# Editing a minibinder against a phospholipase C delta-4-like protein

The starting design is a 68-residue minibinder with three helices. Its target is a Mobula sequence, possibly a single domain, from 1-phosphatidylinositol 4,5-bisphosphate phosphodiesterase delta-4-like isoform X2.

Target: MKAADLIVDEGIRAMRRGSHLLKVRSPSWMRFRLYKLQKDYQTVWYSSEKICKWARNQTFSIYDIEEVRADHHSEVTLENRSDYNFSIIFKGRKKNLDLVANSAKEAQYWINGLNNLKKYYTRKEWREKNCYMIRYQLEGPNRVKAYVSCPACSRAASSSIAAGLKVPAATSSWMR

Starting design: QDYSRDDLIEMLFDLTEMYFNEGLISEEAYDELIEKIEEVIKSNADKSFFNIGVEALEEAAEEYAAEQ

In silico complex, binder last:
């Protein structure tokens, strides 16, 4: 998924407008909160209607998401409609968000939007990790030079890291 | 500021989740505290339950810190 596709995705657009989603806290306690993708397209903010010294405006990043599921282990439903349900499973040590939408379409918008954002940031994270990839280039019949390069950005690498590698002589002698 | 009983229950859930997510209590302590909040929901306890709940959360955090 490319950056320009984020703006036109129907699920992501719905997330930008915000949804009142039912947060399931326990078998007997669930409350609506406003969930809204922020204008950075990376952060989801959700409201805490009460201020105490331990409560903060709560957020999560798309980078924090391990998986989005179209179900709950909680098995809570609204109007006996399990297709309103989805959950967000986070990496590491964060409790799942078990959410109930107001319609199946709203649930699907969030599931699709989150999955598309996750795809976008997974690709972006891969590009950043590979920004300093070593590339090998033949500079003579028997000499290979290594370059640091960044295939995911337009910045060209300017330094060599591992000079002095050799191409086996038998392969180089057949260049015509 | 005047918090309703429902507001205080929501705040206990928020605090308990925050303590777990920040690594201040164990998962076992989290689950036990959620069960205690469930008992409050089903009871006619007055708003004093909130201070008791915060104290239980802090005790769980102290026990967990001592285990590290």
């Amino acid at each position: 998924m490319k950056a320009a596709d984020l703006i036109v995705d129907e699920g992501i657009r719905a997330m930008r407008r915000g949804s009142h989603l039912l947060k399931v806290r326990s078998p007997s306690w669930m409350r609506f909160r406003l969930y809204k993708l922020q204008k950075d397209y990376q952060t989801v903010w959700y409201s805490s209607e009460k201020i105490c010294k331990w409560a903060r405006n709560q957020t999560f990043s798309i980078y924090d998401i391990e998986e989005v599921r179209a179900d709950h282990h909680s098995e809570v439903t609204l109007e006996n409609r399990s297709d309103y349900n989805f959950s967000i499973i986070f990496k590491g040590r964060k409790k799942n968000l078990d959410l109930v939408a107001n319609s199946a379409k709203e649930a699907q918008y969030w599931i699709n939007g989150l999955n598309n954002l996750k795809k976008y940031y997974t690709r972006k994270e891969w590009r950043e990790k590979n920004c300093y990839m070593i590339r090998y280039q033949l500079e003579g019949p028997n000499r290979v030079k290594a370059y640091v390069s960044c295939p995911a950005c337009s910045r060209a690498a300017s330094s060599s890291i591992a000079a002095g590698l050799k191409v086996p002589a038998a392969t180089s002698s057949w260049m015509r | 500021q005047d918090y309703s009983r429902d507001d205080l229950i929501e705040m206990l859930f928020d605090l308990t989740e925050m303590y777990f997510n920040e690594g201040l209590i164990s998962e076992e302590a989290y689950d036990e505290l959620i069960e205690k909040i469930e008992e409050v929901i089903k009871s006619n306890a007055d708003k004093s339950f909130f201070n008791i709940g915060v104290e239980a959360l802090e005790e769980a955090a102290e026990e967990y810190a001592a285990e590290q």

The binder lays helix 1 across a positively charged patch of strands and loops. Its Glu10, Asp14 and Glu17 form salt bridges among target Lys23, Arg25 and Arg33, while its Ile9, Phe13 and Ile41 pack against target Trp29. Helix 2 also reaches target Ser26, Ser28 and Lys95.

Every structure and outcome here is a computer prediction, with no laboratory measurement behind it. Edits always refer to binder residues.

## 1. A charge in helix 3

Problem: What does Ile52→Glu do to the starting design?

Solution: The modelled interface improves, and this becomes the running best. Neither side chain steadily touches the target, and binder Phe13 loses a backbone hydrogen bond to target Arg25. Extra negative charge may suit this basic site, but the contacts do not explain the gain.

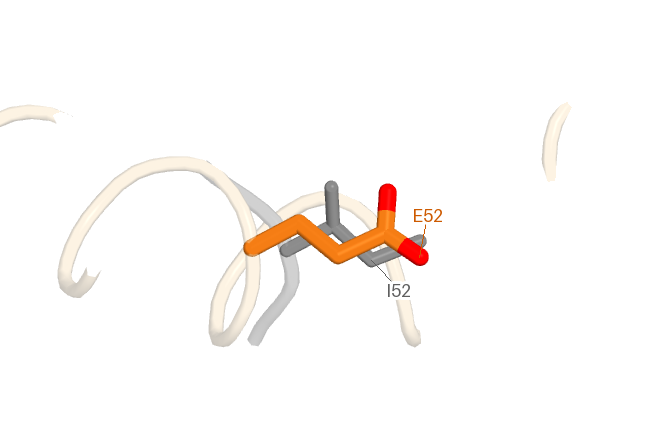
Ile52→Glu, with no target residue close enough to draw; close-ups show old side chains in gray, new ones in orange and target residues in blue. Only one of the repeated predictions is pictured each time, with dashes for its possible hydrogen bonds; the text follows the consensus of the predictions, so the two can differ.

## 2. Positions 3, 15 and 21

Problem: How does the running best take Tyr3→Gln, Leu15→Ile and Asn21→Gln?

Solution: The edits are predicted to impair binding and are dropped. Gln3 loses the tyrosine's packing on target Cys52, and Ile15 trades packing on target Trp54 for a graze of Cys52. The longer Gln21 still meets target Lys94 but misses the hydrogen bond to Lys95's backbone. Salt bridges to target Arg33 and Lys23 also go, and these losses apparently outweigh a few new contacts elsewhere.

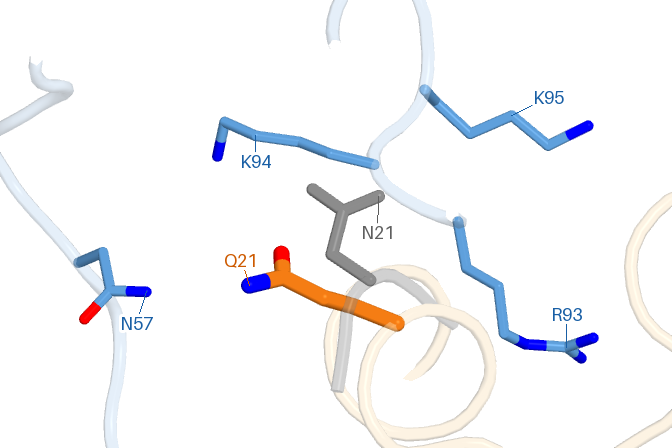
Asn21→Gln with target Asn57, Arg93, Lys94 and Lys95.

## 3. Positions 20, 21 and 41

Problem: What follows from Phe20→Met, Asn21→Asp and Ile41→Val?

Solution: The modelled interface deteriorates, so the running best stands. The variant has no reliable placement, leaving only the old contacts to reason from. Phe20 packs along target Arg93, Lys94 and Lys95, and Ile41 on target Trp29; a flexible methionine and a shorter valine may fit less snugly. Aspartate also lacks the amide hydrogens with which Asn21 can bond to the target backbone.

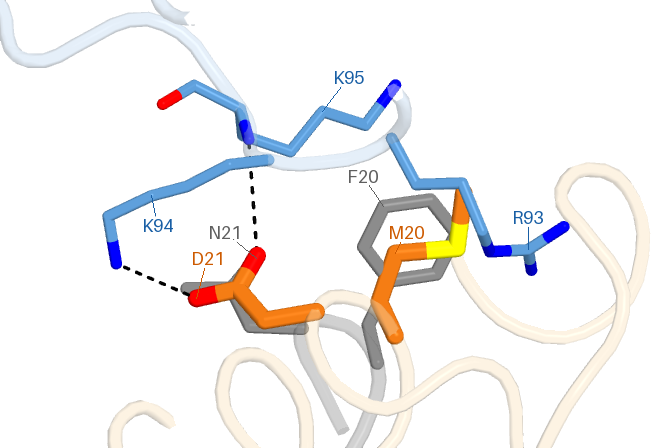
Asn21→Asp and Phe20→Met with target Arg93, Lys94 and Lys95.

## 4. Three acidic residues

Problem: What happens with Asp7→His, Asp14→Phe and Glu27→His?

Solution: They are predicted to destabilize the complex severely and are discarded. In the running best, Asp7 pairs with target Lys50, Asp14 with target Arg25 and Arg33, and Glu27 with target Lys95. None of the replacements is negative, which probably explains why no dependable pose emerges.

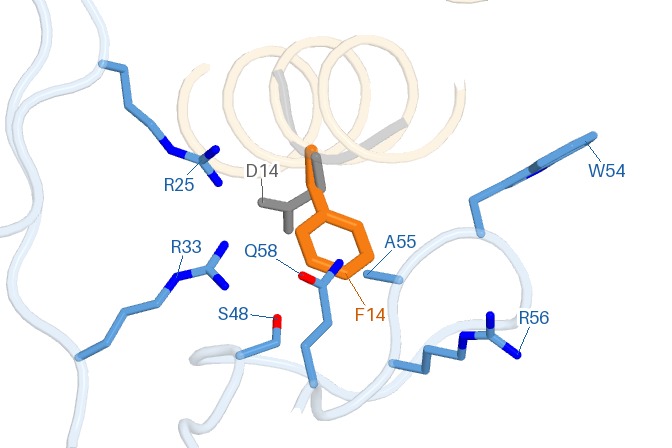
Asp14→Phe, laid onto the earlier pose, with target residues including Arg25, Arg33 and Trp54.

## 5. Positions 10, 20 and 27

Problem: Where do Glu10→Asp, Phe20→Tyr and Glu27→Lys lead?

Solution: Predicted binding is impaired, and nothing carries forward. The pose is uncertain, but Glu10 normally bridges target Arg25 and Arg33 and hydrogen-bonds to Trp29, a reach the shorter aspartate may lack. Tyr20 adds a hydroxyl to a packing ring, while Lys27 puts a positive charge where an acid paired with target Lys95.

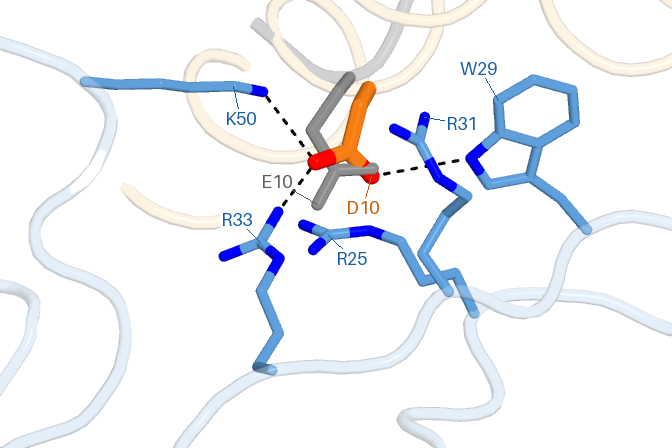
Glu10→Asp with target Arg25, Trp29, Arg31, Arg33 and Lys50.

## 6. Along helix 1

Problem: How do Asp7→Glu, Phe13→Met and Phe20→Tyr fare?

Solution: The modelled interface deteriorates sharply, and the edits are set aside. No trustworthy pose remains. Methionine may poorly replace the flat ring of Phe13 against target Arg25, Ser26 and Trp29. However, the longer acid could also disturb the pairing with target Lys50, and Tyr20 the packing on target Arg93 to Lys95.

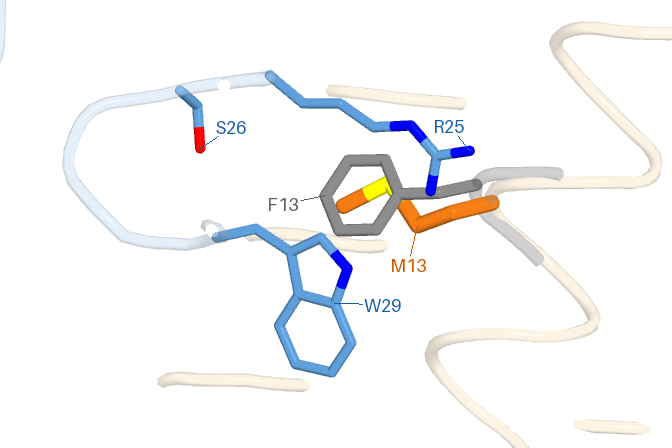
Phe13→Met with target Arg25, Ser26 and Trp29.

## 7. Positions 3, 9 and 17

Problem: What is the effect of Tyr3→Asp, Ile9→Val and Glu17→Leu?

Solution: A large loss of binding is predicted, leaving the running best unchanged. The variant cannot be placed with confidence. Leucine cannot make Glu17's salt bridges to target Lys23 and Arg25, and the smaller Asp3 and Val9 plausibly offer less surface to target Cys52 and Trp29, respectively.

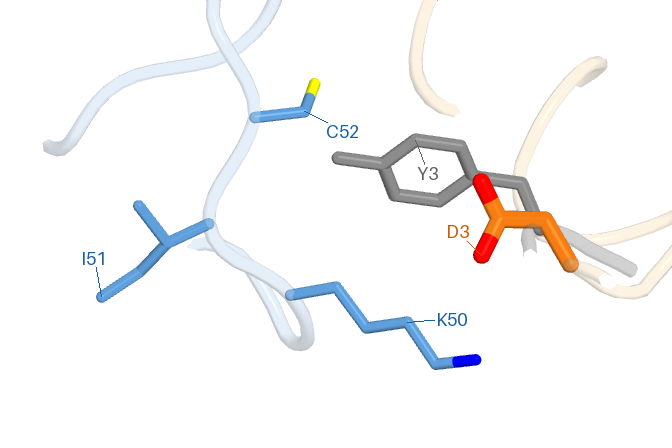
Tyr3→Asp, laid onto the earlier pose, with target Lys50, Ile51 and Cys52.

## 8. One methyl group in helix 2

Problem: Does Ile34→Val make a difference?

Solution: The modelled interface is essentially unchanged, and the running best keeps isoleucine. Neither residue holds a steady contact with the target, so the trimmed side chain seems to have little to lose.

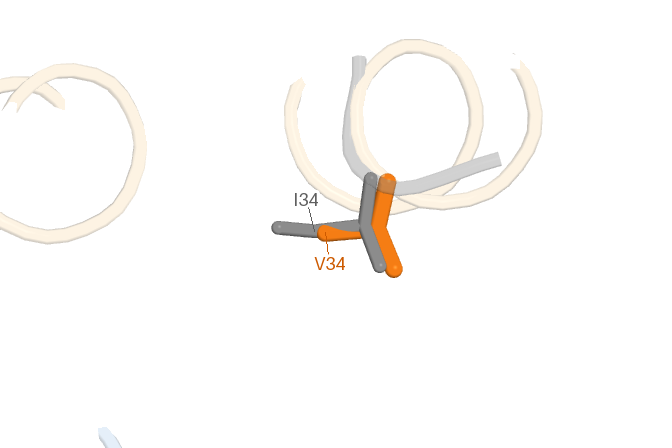
Ile34→Val, with no target residue near enough to draw.

## 9. Positions 16, 24 and 34

Problem: What about Thr16→Asn, Leu24→Lys and Ile34→Val together?

Solution: The trio is predicted to stabilize the complex greatly and becomes the running best. Binder Phe13 regains its backbone hydrogen bond to target Arg25, and binder Glu17 now packs on target Lys95.

The edited residues explain little. Asn16 has no steady target contact, Val34 just brushes target Arg25 and Ser26, and Lys24, in a loop, sits near the like charge of target Arg56. Since Val34 alone changed little, the gain presumably needs at least one other edit, perhaps through a shift in how the helices sit.

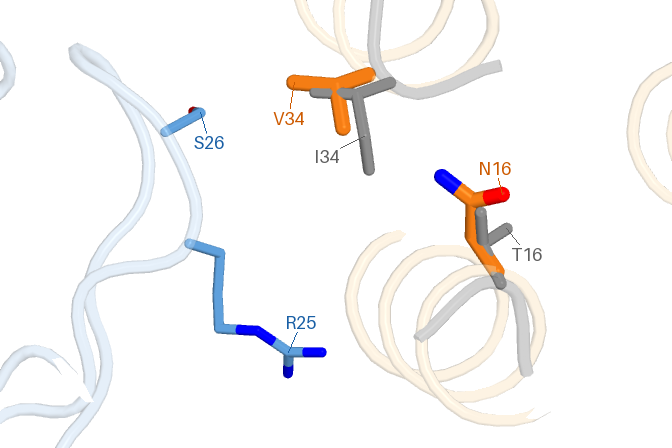
Ile34→Val and Thr16→Asn with target Arg25 and Ser26.

## 10. Polar residues in helix 1

Problem: How does the running best respond to Ile9→Glu, Glu17→Asn and Met18→Gln?

Solution: Its modelled interface deteriorates badly, so the edits are dropped. With no settled pose, the causes are inferred. Glu9 puts a charge where isoleucine packs on target Trp29, and neutral Asn17 cannot form salt bridges with target Lys23 and Arg25. Gln18 replaces a methionine resting on target Arg56, but its share cannot be separated here.

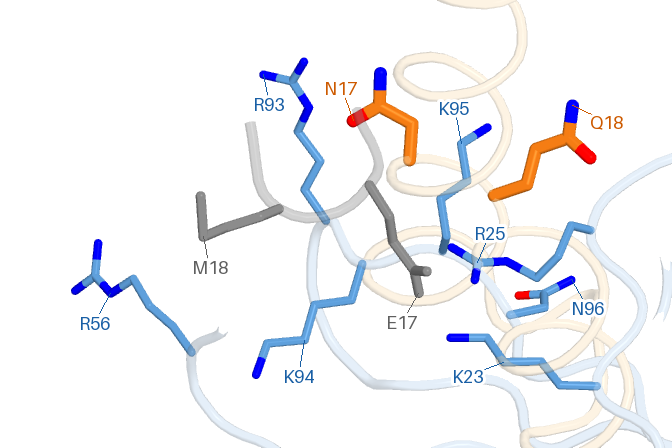
Glu17→Asn and Met18→Gln, laid onto the earlier pose, with target residues including Lys23, Arg25, Arg56 and Lys95.

## 11. Positions 3, 31 and 38

Problem: What comes of Tyr3→Phe, Asp31→Gly and Glu38→Lys?

Solution: These are predicted to impair binding heavily and are not kept. The pose becomes unreliable. Tyr3 and Asp31 make only glancing contacts beforehand, whereas Glu38 hydrogen-bonds to target Ser26 and Ser28, including the latter's backbone. Lysine cannot accept those bonds, and glycine may also loosen helix 2.

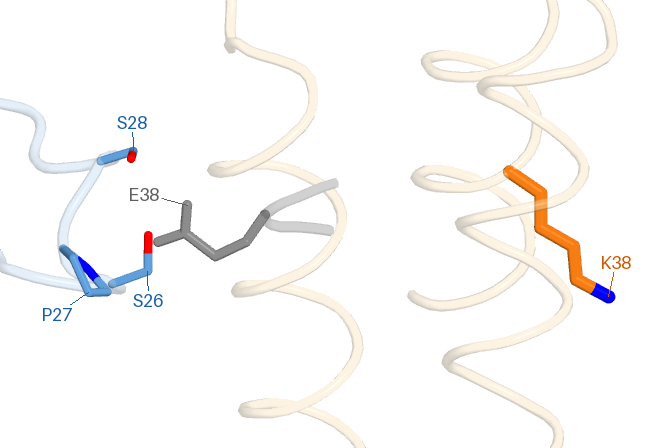
Glu38→Lys, laid onto the earlier pose, with target Ser26, Pro27 and Ser28.

## 12. Changes in size

Problem: How do Phe13→Val, Asn21→Trp and Ile41→Ala play out?

Solution: The complex is predicted to be far less stable, and the running best stays. No convincing pose is found. Shrinking Phe13 and Ile41 probably strips packing from target Trp29, while a bulky tryptophan may not fit where Asn21 meets target Lys94 and the backbone of Lys95.

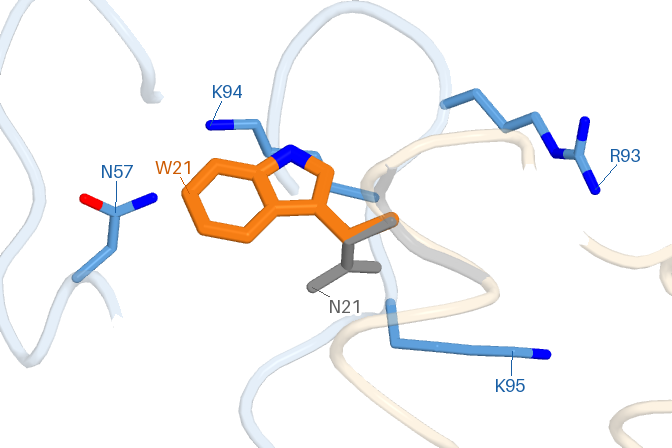
Asn21→Trp, laid onto the earlier pose, with target Asn57, Arg93, Lys94 and Lys95.

## 13. Positions 13, 22 and 27

Problem: What do Phe13→Gln, Glu22→Gln and Glu27→Lys do?

Solution: The modelled interface deteriorates steeply, and all three are discarded. The binder's position is again uncertain. Gln13 offers no ring to target Trp29, and the other edits remove the acids paired with target Arg56 and Lys95. Any of these could contribute.

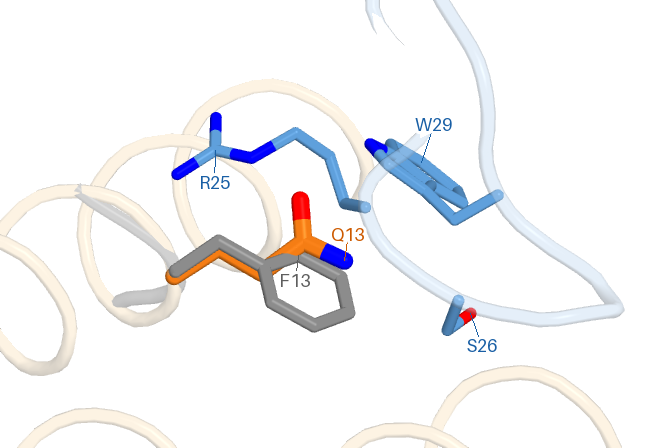
Phe13→Gln, laid onto the earlier pose, with target Arg25, Ser26 and Trp29.

## 14. A single edit in helix 2

Problem: What does Glu27→Leu do by itself?

Solution: It is predicted to impair binding, so glutamate stays. The salt bridge to target Lys95 gives way to a faint touch, and binder Phe50 loses its packing on target Trp54. This isolated edit suggests that the negative charge matters, consistent with the designs carrying histidine or lysine here.

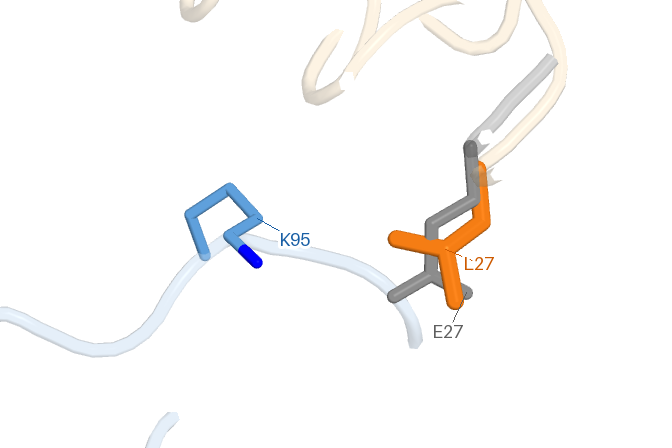
Glu27→Leu with target Lys95.

## 15. One edit in each helix

Problem: What results from Met18→Gln, Ile37→Leu and Glu62→Ala?

Solution: They are predicted to improve binding, giving a new running best. Gln18 only skims target Arg56, where methionine packed, and positions 37 and 62 have no steady target contact before or after. Binder Glu38 and Ile41 gain packing on target Ser28, while binder Glu17 loses its packing on target Lys95. Helix 2 may be settling differently, though no single edit can be credited. Gln18 is tolerated here, which points toward its companions as the trouble in design 10.

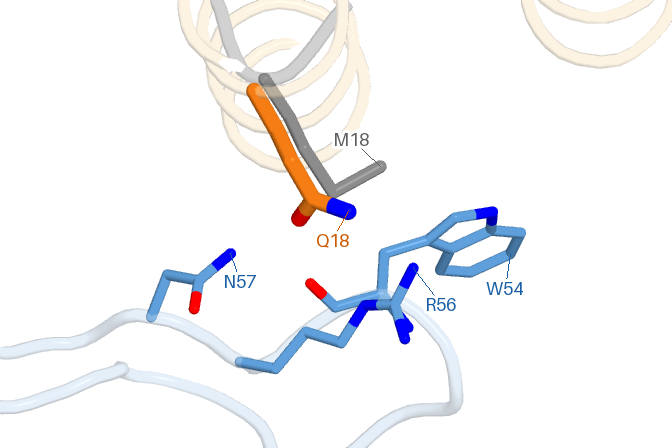
Met18→Gln with target Trp54, Arg56 and Asn57.

## 16. Positions 3, 14 and 38

Problem: How do Tyr3→Leu, Asp14→Thr and Glu38→Tyr turn out?

Solution: The modelled interface deteriorates greatly, and the running best is retained. Tyr3's hydrogen bond to the target Ile51 backbone and packing on Cys52 give way to a light touch on Lys50. Thr14 hydrogen-bonds to target Arg25 and packs on Gln58, but loses both salt bridges. Tyr38 holds target Ser26 and lets go of Ser28. Binder Phe13 and Ile41 also lose contacts, so the damage appears widely spread.

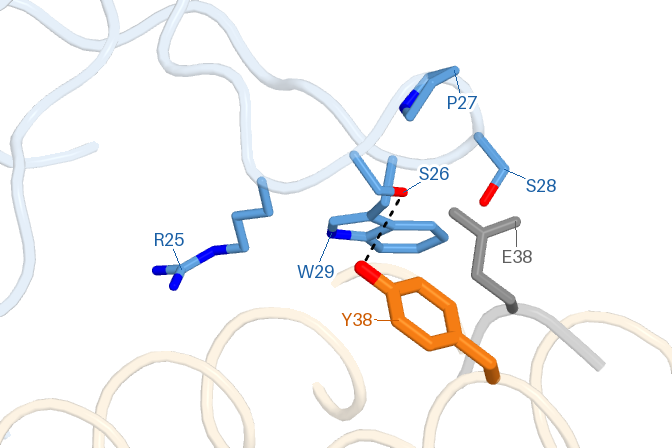
Glu38→Tyr with target Arg25, Ser26, Pro27, Ser28 and Trp29.

## What this target wants

The overall best is design 15, which carries Thr16→Asn, Met18→Gln, Leu24→Lys, Ile34→Val, Ile37→Leu, Ile52→Glu and Glu62→Ala. Its modelled interface is confident and far better than the starting one.

Final design: QDYSRDDLIEMLFDLNEQYFNEGKISEEAYDELVEKLEEVIKSNADKSFFNEGVEALEEAAAEYAAEQ

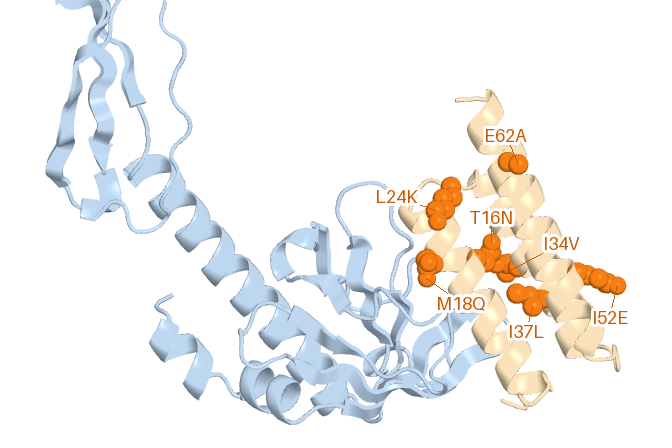
The final complex, with the target in pale blue, the binder in pale orange and side chains that differ from the start as orange spheres.

The predictions favor acids facing the target's basic residues: binder Asp7 for Lys50, Glu10 and Asp14 for Arg25 and Arg33, Glu17 for Lys23 and Arg25, and Glu27 for Lys95. Only the last was tested alone.

They also favor full-sized nonpolar side chains, with binder Ile9, Phe13 and Ile41 around target Trp29, Leu15 on target Trp54, and Phe20 along target Arg93 and Lys95. Hydrogen bonds complete the fit, from binder Tyr3 and Asn21 to the target backbone and from binder Glu38 to target Ser26 and Ser28.

The predicted gains come from edits at the margins of the interface or away from it, for reasons the contacts only partly reveal. The modelled results favor exploring there, while avoiding edits that neutralize or reverse the paired acids, shrink the residues around target Trp29, or replace the hydrogen-bonding side chains.